The starting design is a 93-residue minibinder that sits along an exposed strand of its target, zeta toxin from Eubacteriales.

Target sequence: MEKAKGEGYFIKGVFVLTSNPEINVARIKSRVAGGGHDVEKNKIISRYWKSLNNINTLLNICDILHVYDNSGDKPVRIIRKHKDELSIFPNGLWDEQRIFHIMNGEIGQP

Starting binder sequence: SEELIKYLAKKPEVSEDELLELALSLQYEIGDNKLAMFIRDKKTGERFLVTSRYDDDDNDNLIFDIYDSNGNLVAIIKIDDDGNVYVREFPPQ

Computed backbone of the complex, before any changes:
Amino acid sequence: MEKAKGEGYFIKGVFVLTSNPEINVARIKSRVAGGGHDVEKNKIISRYWKSLNNINTLLNICDILHVYDNSGDKPVRIIRKHKDELSIFPNGLWDEQRIFHIMNGEIGQP
Amino acid sequence: SEELIKYLAKKPEVSEDELLELALSLQYEIGDNKLAMFIRDKKTGERFLVTSRYDDDDNDNLIFDIYDSNGNLVAIIKIDDDGNVYVREFPPQ
Repeated sequence: MEKAKGEGYFIKGVFVLTSNPEINVARIKSRVAGGGHDVEKNKIISRYWKSLNNINTLLNICDILHVYDNSGDKPVRIIRKHKDELSIFPNGLWDEQRIFHIMNGEIGQP
Repeated sequence: SEELIKYLAKKPEVSEDELLELALSLQYEIGDNKLAMFIRDKKTGERFLVTSRYDDDDNDNLIFDIYDSNGNLVAIIKIDDDGNVYVREFPPQ
């Protein structure tokens, strides 16, 4: 249980996201075209934003957390927490302001 | 990814790179954003591997699958939109 169980536990996490919920939609629909399980577009978009809303909680409970963007052909780290040390790694898809927004739990589409 | 989960769960320590590999594997299979976690109880040394998914039902509730150090699924945690927590535990015991 994410919000209640940080005490007495050492927690290491890695979270993988994309820069745009439409990327998730396209990837899931491509999987369905290959015979995979289909999911309604509205649900994919809703799940995307719910997952971003949880990042603030993850930062609070995890002793070590890495957040990666996998929109391209290689994963790119945008956030690193190591105990008391917190670093961000802005890039063309995730500028500093956008990273701060998701870290603070401020869900916003620009 | 079930084979990767079983492999990683049995290790005494799972690295950040290994958690990334698991999260990426699951993201490619399912397409949703993915969380992978390694948890150690500081008192007992007991270890858990945790992965996330979303429920197929009406509300798309967030689900955590919790695996013990033998690679067995020992608990499922569901969190609804109101923040209510539902836990299902699996014996082996």

The binder's first strand pairs backbone to backbone with target Phe10 through Val16. Its second helix covers target Val14 and Val16, and its acidic loops face target Lys43, Arg47 and Lys50. All structures and outcomes here come from computational prediction, with nothing measured. Each step makes substitutions in the parent, the best binder so far.

Problem: Suppose V14I, L20M, Y28H and D60L are swapped in. Would that be an upgrade for binding?

Solution: No, the prediction is a wash. Binder Leu60 loses aspartate's salt bridge to target Arg47, and His28 loses a hydrogen bond to target Asn70. Met20 extends the helix's reach to target Pro75, which may compensate. The starting design remains the parent.

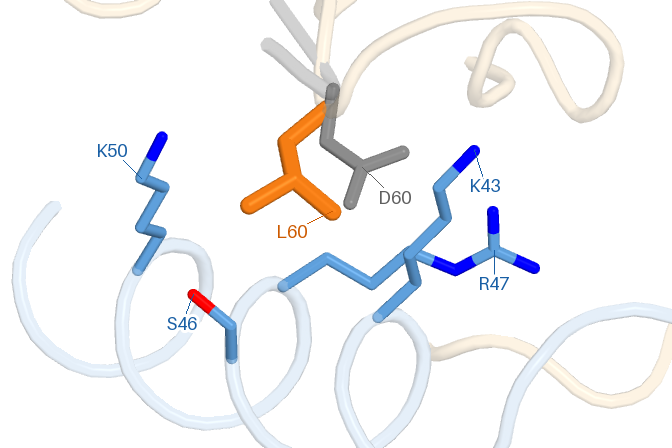
D60L beside target Lys43, Ser46, Arg47 and Lys50, with the old side chain gray, the new one orange and target residues blue. Each close-up shows one of several predicted models, with close polar atoms joined by dashes; a bond that most other predictions lack is treated as absent in the text.

Problem: Do E16V, Q27E, K34H and K42F bring about stronger binding than the parent's?

Solution: No, predicted binding matches, so the parent stays. Binder Val16 cannot keep the salt bridge to target Lys12, while Glu27 forms one with target Arg27. His34 and Phe42 preserve their backbone hydrogen bonds, which need no particular side chain.

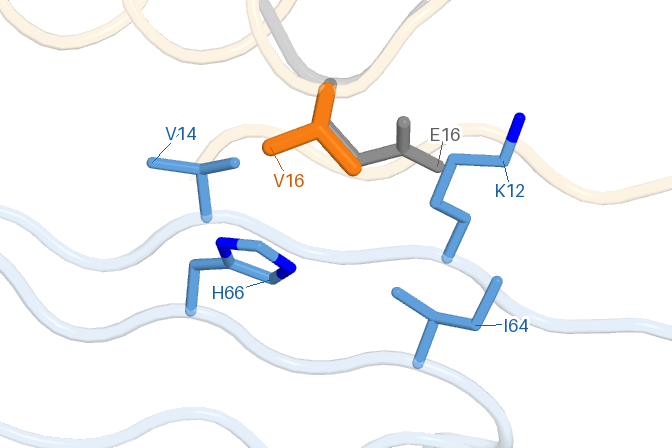
E16V with target Lys12, Val14, Ile64 and His66.

Problem: Is the version with A23P, K42E, D55W and L62M a better binder than the parent?

Solution: No, it is predicted to be poorer and is discarded. The pose shifts, binder position 23 loses touch with target Val16, and binder Glu16 leaves target Lys12. Glu42 keeps the old contacts. Proline lacks the amide hydrogen a helix needs, making A23P the likeliest cause, though it is not tested alone.

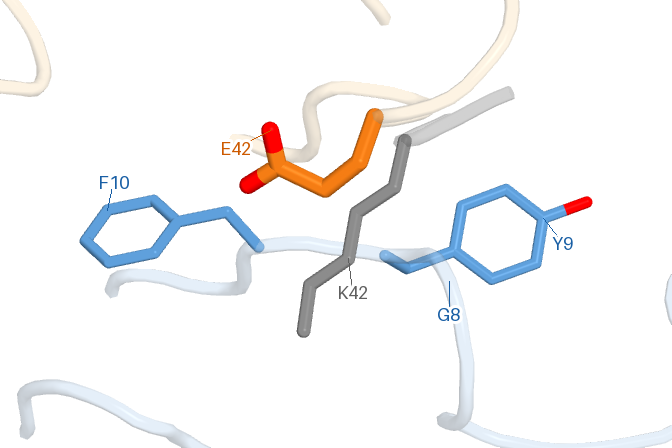
K42E with target Gly8, Tyr9 and Phe10.

Problem: Suppose K34A and V87I go in. Would binding be upgraded?

Solution: Yes, this is a predicted upgrade and becomes the parent. Binder Ala34 keeps the backbone bond to target Val16, Ile87 lies off the interface, and Met37 now meets target Met1. The contacts do not clearly explain the gain.

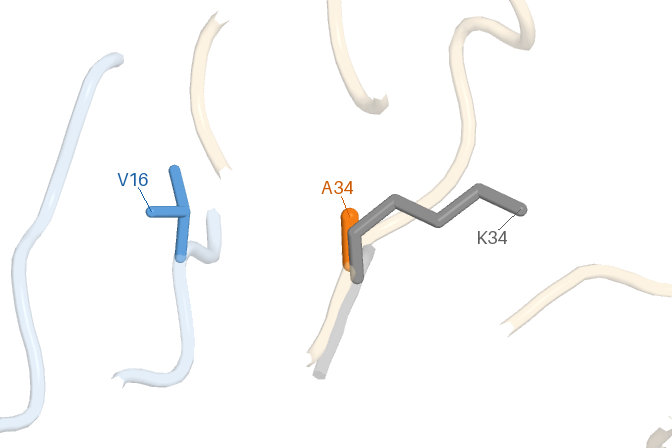
K34A beside target Val16.

Problem: Do K11Q, Y28D, A34I and L35V strengthen binding?

Solution: No, modelled binding is level, and the parent stands. Binder Val35, smaller but still hydrophobic, reaches target Phe15 and Leu58 as leucine does. Ile34 maintains the strand pairing, while Asp28 gives up a backbone bond to target Arg31.

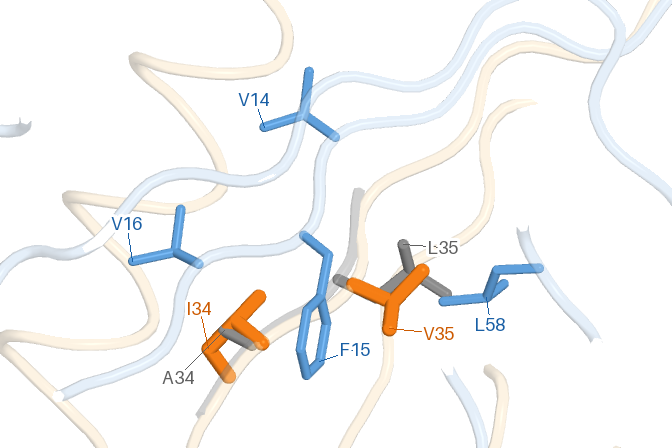
L35V and A34I with target Val14, Phe15, Val16 and Leu58.

Problem: Is a binder carrying V14A, S15T, E29L and D56S better than the parent?

Solution: No, they are predicted to be on par, so nothing is kept. Neutral Ser56 in the binder's loop loses the salt bridge to target Arg47. Ala14 retains its backbone bond to target Lys12, and Leu29 makes one to target Arg31.

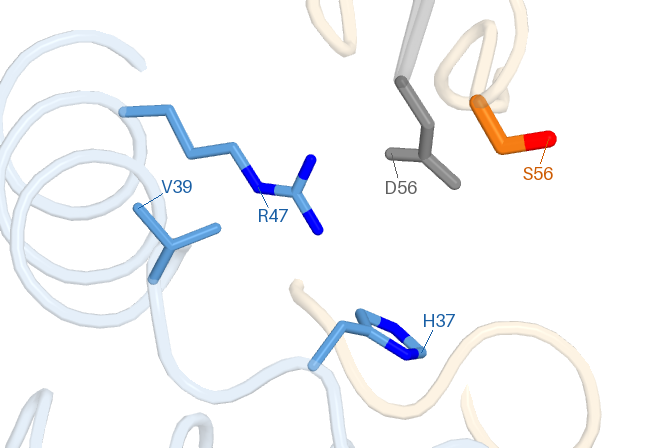
D56S with target His37, Val39 and Arg47.

Problem: Suppose Y7E, F48Y, F64L and E89K are introduced. Is that an upgrade?

Solution: Yes, a computed upgrade, and all four carry forward. Binder Leu64 rests against target Met1 just as phenylalanine does, and the other three make no lasting contact. An effect on the binder's own fold is possible, but the interface offers no explanation.

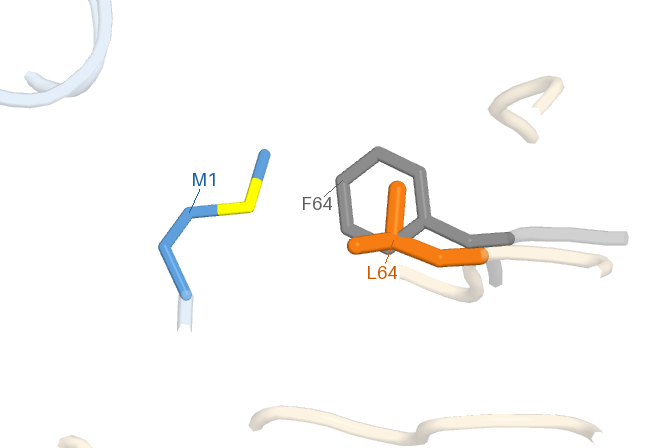
F64L beside target Met1.

Problem: Do E29K, M37L, D41N and N59D give stronger binding?

Solution: No, expected binding matches the parent, which stays. Binder Leu37 only grazes the target strand, where methionine lies against Gly13. Asn41 still leans on target Tyr9, suggesting that this contact needs no charge.

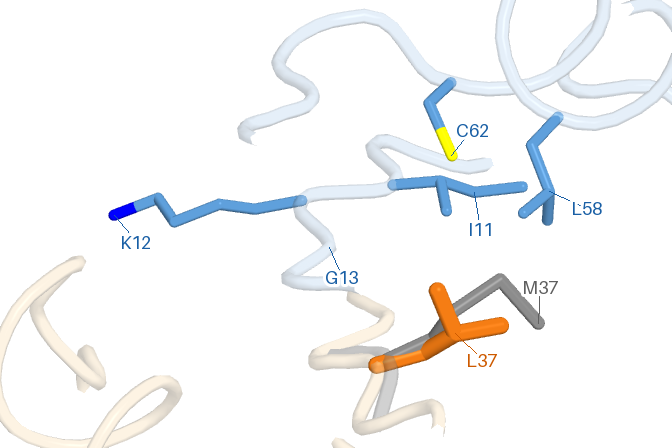
M37L with target Ile11, Lys12, Gly13, Leu58 and Cys62.

Problem: Is the Y54W, D55E, D56S and I79F version the better binder?

Solution: No, the two are on par in the model, and the parent holds. Binder Trp54 lies against target Arg47 like the tyrosine it replaces, since either ring suits arginine's flat end. Ser56 again forfeits the salt bridge to that arginine.

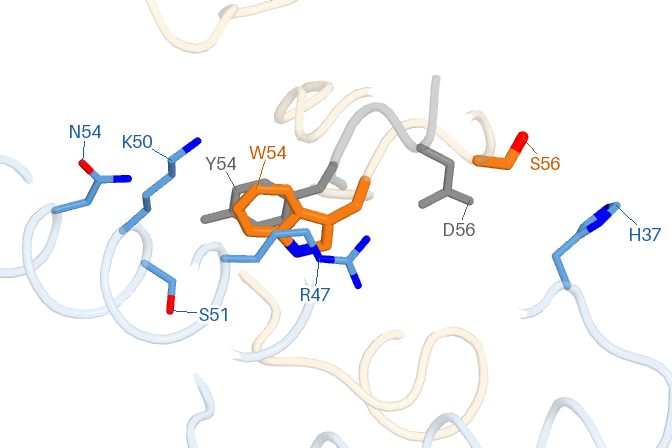
Y54W and D56S with target His37, Arg47, Lys50, Ser51 and Asn54.

Problem: Suppose only D56G and N59K are made. Would binding improve?

Solution: No, it computes as a wash, and both are dropped. Binder Gly56 has no side chain to pair with target Arg47, which Lys59 merely brushes. This loop seems tolerant of added positive charge despite its basic neighbors.

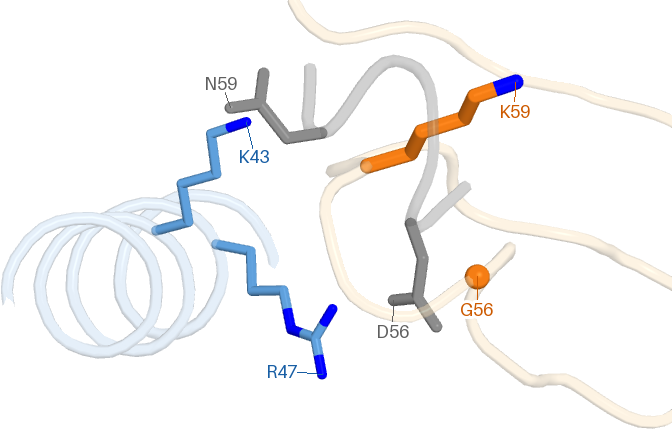
D56G and N59K with target Lys43 and Arg47.

Problem: Do E16N, E29D, D55A and D56T produce stronger binding?

Solution: No, predicted binding equals that of the parent, which remains. Binder Asn16 trades the salt bridge with target Lys12 for a hydrogen bond to target His66. Thr56 moves from target Arg47 to His37. Neither charge pair appears essential.

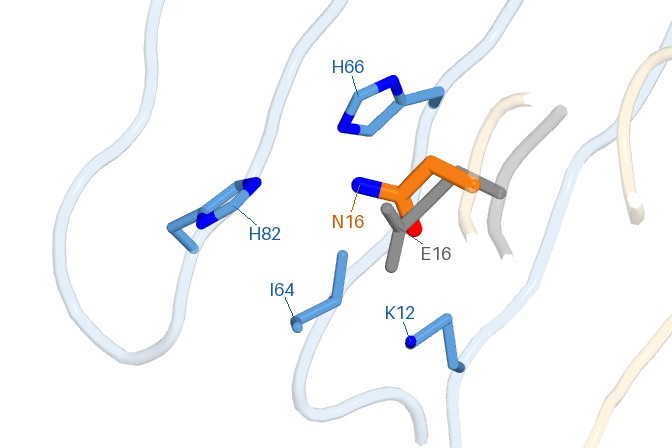
E16N with target Lys12, Ile64, His66 and His82.

Problem: Is the binder with L19V, D32N, N33L and L64E better than the parent?

Solution: No, they are modelled as equals, so the parent continues. Binder Leu33 loses asparagine's hydrogen bonds to target Thr18, Asn24 and Ser51, but nestles among target Phe15, Leu17, Tyr48, Ser51 and Leu52. Hydrophobic contact may replace polar bonding in this mixed pocket. Asn32 exchanges the salt bridge with target Arg47 for a bond to target Ile44's backbone.

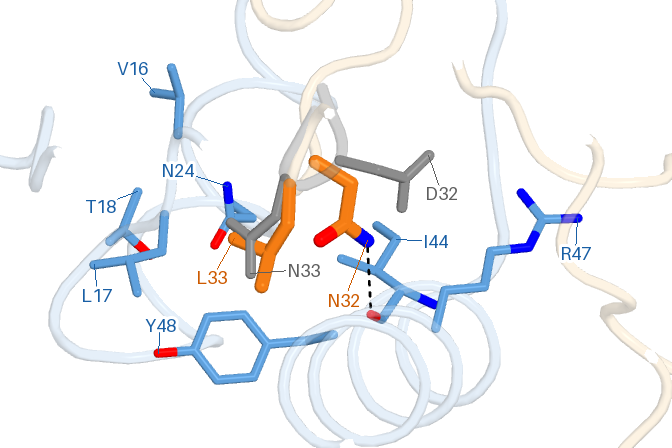
N33L and D32N with target Val16, Leu17, Thr18, Asn24, Ile44, Arg47 and Tyr48.

Problem: Suppose L62V and V85I are swapped in. Would that be an upgrade?

Solution: No, a predicted wash leaves the parent in place. The shorter binder Val62 loses a faint contact with target Asn54, and position 85 stays clear of the target. Nearby, binder Asp60 gains a salt bridge as Asp56 loses one.

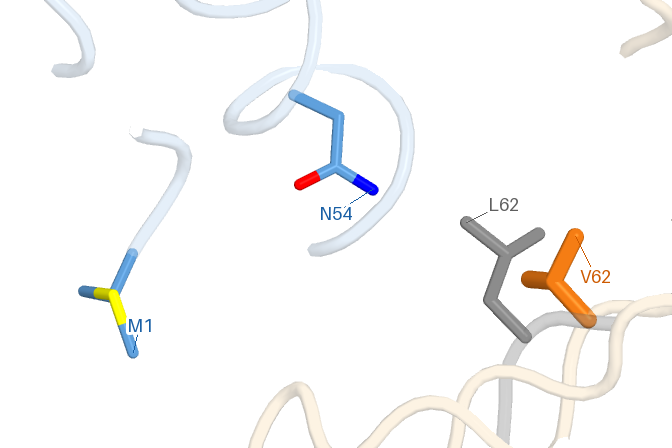
L62V with target Met1 and Asn54.

Problem: Do I39V and R40I bring about stronger binding?

Solution: No, computed binding is much the same, and neither is kept. Binder Val39 still meets target Tyr9 and Ile11. Ile40 keeps the backbone pairing with target Phe10 and adds contact with that residue. Both branched side chains suit a strand, yet together bring no evident gain.

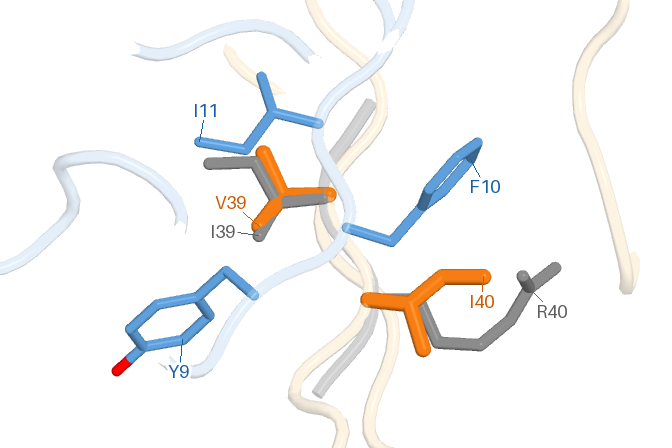
I39V and R40I with target Tyr9, Phe10 and Ile11.

Problem: Does the Q27K, I39V, Y54H and D56V version make a better binder?

Solution: No, it is predicted to be on par, and the parent stays. Binder Lys27 loses glutamine's contact with target Val16 and hydrogen bond to target Asn70. His54 keeps a ring against target Arg47, while Val56 drops the salt bridge.

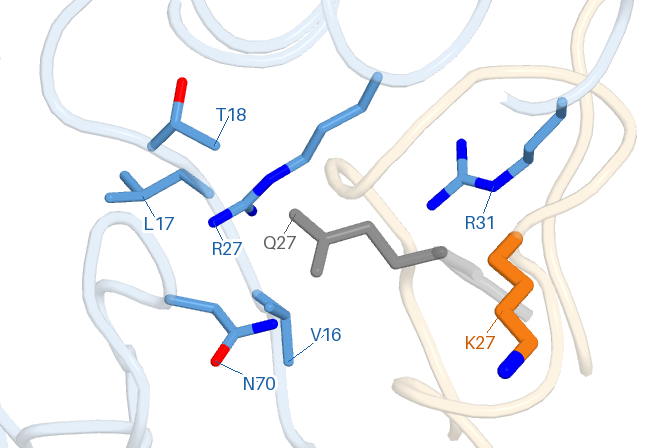
Q27K with target Val16, Leu17, Thr18, Arg27, Arg31 and Asn70.

Problem: Suppose L19M, K42G, D60Q and V85I go in. Would binding be upgraded?

Solution: Yes, the model shows an upgrade, making this the parent. Binder Gln60 replaces a salt bridge to target Lys50 with a backbone bond there, lies along target Lys43 and Arg47, and hydrogen bonds to the arginine. Gly42 retains only its backbone bond to target Gly8, and Met19 keeps target Val14 but leaves Lys12. Glutamine's reach may help, but no single substitution can be credited.

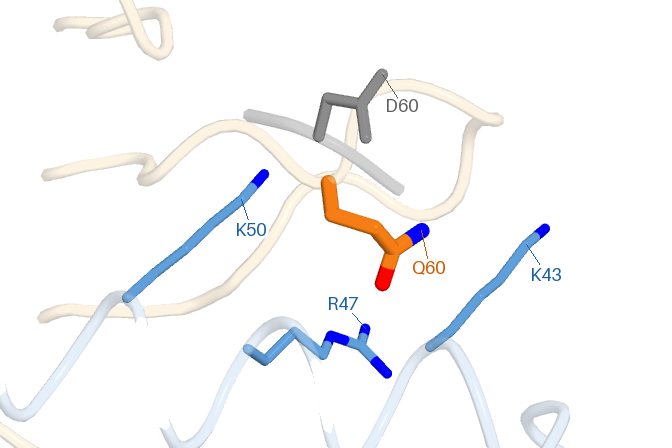
D60Q with target Lys43, Arg47 and Lys50.

Problem: Do E16S, L24Y, M37R and Q60S lead to stronger binding?

Solution: No, predicted binding matches, so the parent is retained. Binder Ser16 hydrogen bonds to target His66, and Ser60, though short, still bonds to target Arg47. Tyr24 keeps target Asn70 and Pro75 but loses Val16, while Arg37 lies against target Ile11.

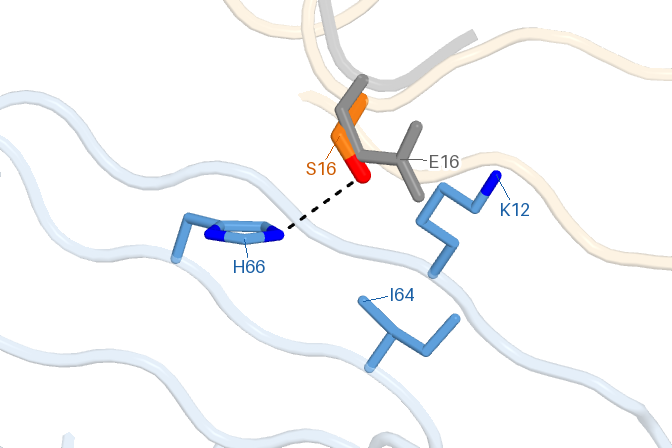
E16S with target Lys12, Ile64 and His66.

Problem: Is the M19L, Y28D, A34S and Q60D version better than the parent?

Solution: No, they are expected to be on par, and the parent stands. Binder Asp60 forms a salt bridge with target Arg47, Leu19 regains target Lys12, and Asp28 loses the bond to target Arg31. Reverting positions 19 and 60 without a net loss suggests that neither methionine nor glutamine is indispensable.

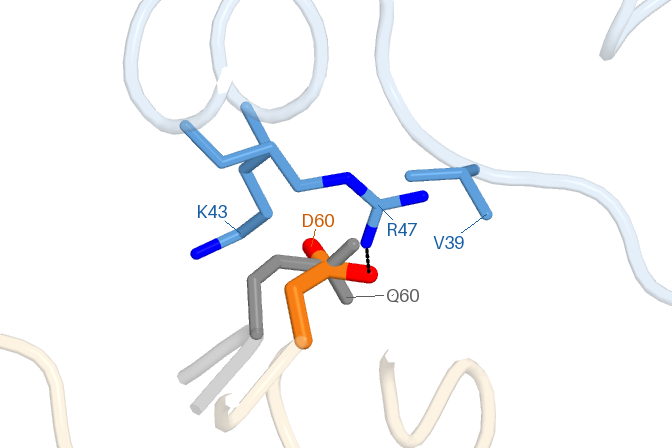
Q60D with target Val39, Lys43 and Arg47, the old binder laid onto the new pose.

The best design overall carries Y7E, L19M, K34A, K42G, F48Y, D60Q, F64L, V85I, V87I and E89K. It is predicted to bind far better than the start, with a confidently modelled interface.

Final binder sequence: SEELIKELAKKPEVSEDEMLELALSLQYEIGDNALAMFIRDGKTGERYLVTSRYDDDDNQNLILDIYDSNGNLVAIIKIDDDGNIYIRKFPPQ

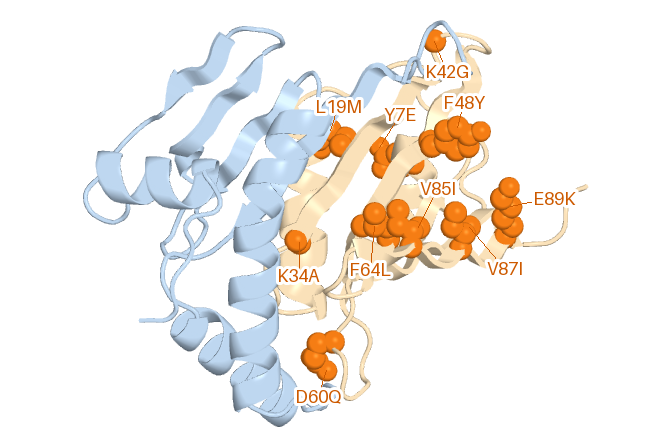
The whole final complex, with the target pale blue, the binder pale orange and side chains that differ from the start as orange spheres.

For this target, the predictions favor a binder strand whose positions 34, 36, 38 and 40 pair with the backbone of target Val16, Val14, Lys12 and Phe10. Position 34 accepts varied side chains, with alanine in the best design. Aliphatic residues at binder positions 35 and 39 suit target Phe15 and Leu58, and Tyr9 and Ile11, respectively.

They also favor an intact helix with hydrophobic residues at binder positions 19, 20 and 24 and alanine at 23, covering target Val14, Val16, Tyr68 and Pro75. Binder position 33 can fill its pocket with asparagine or leucine. Near target Arg47, the favored design has an aromatic ring at binder position 54 and a polar residue at 60.

The predictions argue against relying on individual salt bridges, which come and go with little net effect. The main thing to avoid is probably proline in the contact helix, a feature of the only variant predicted to bind worse.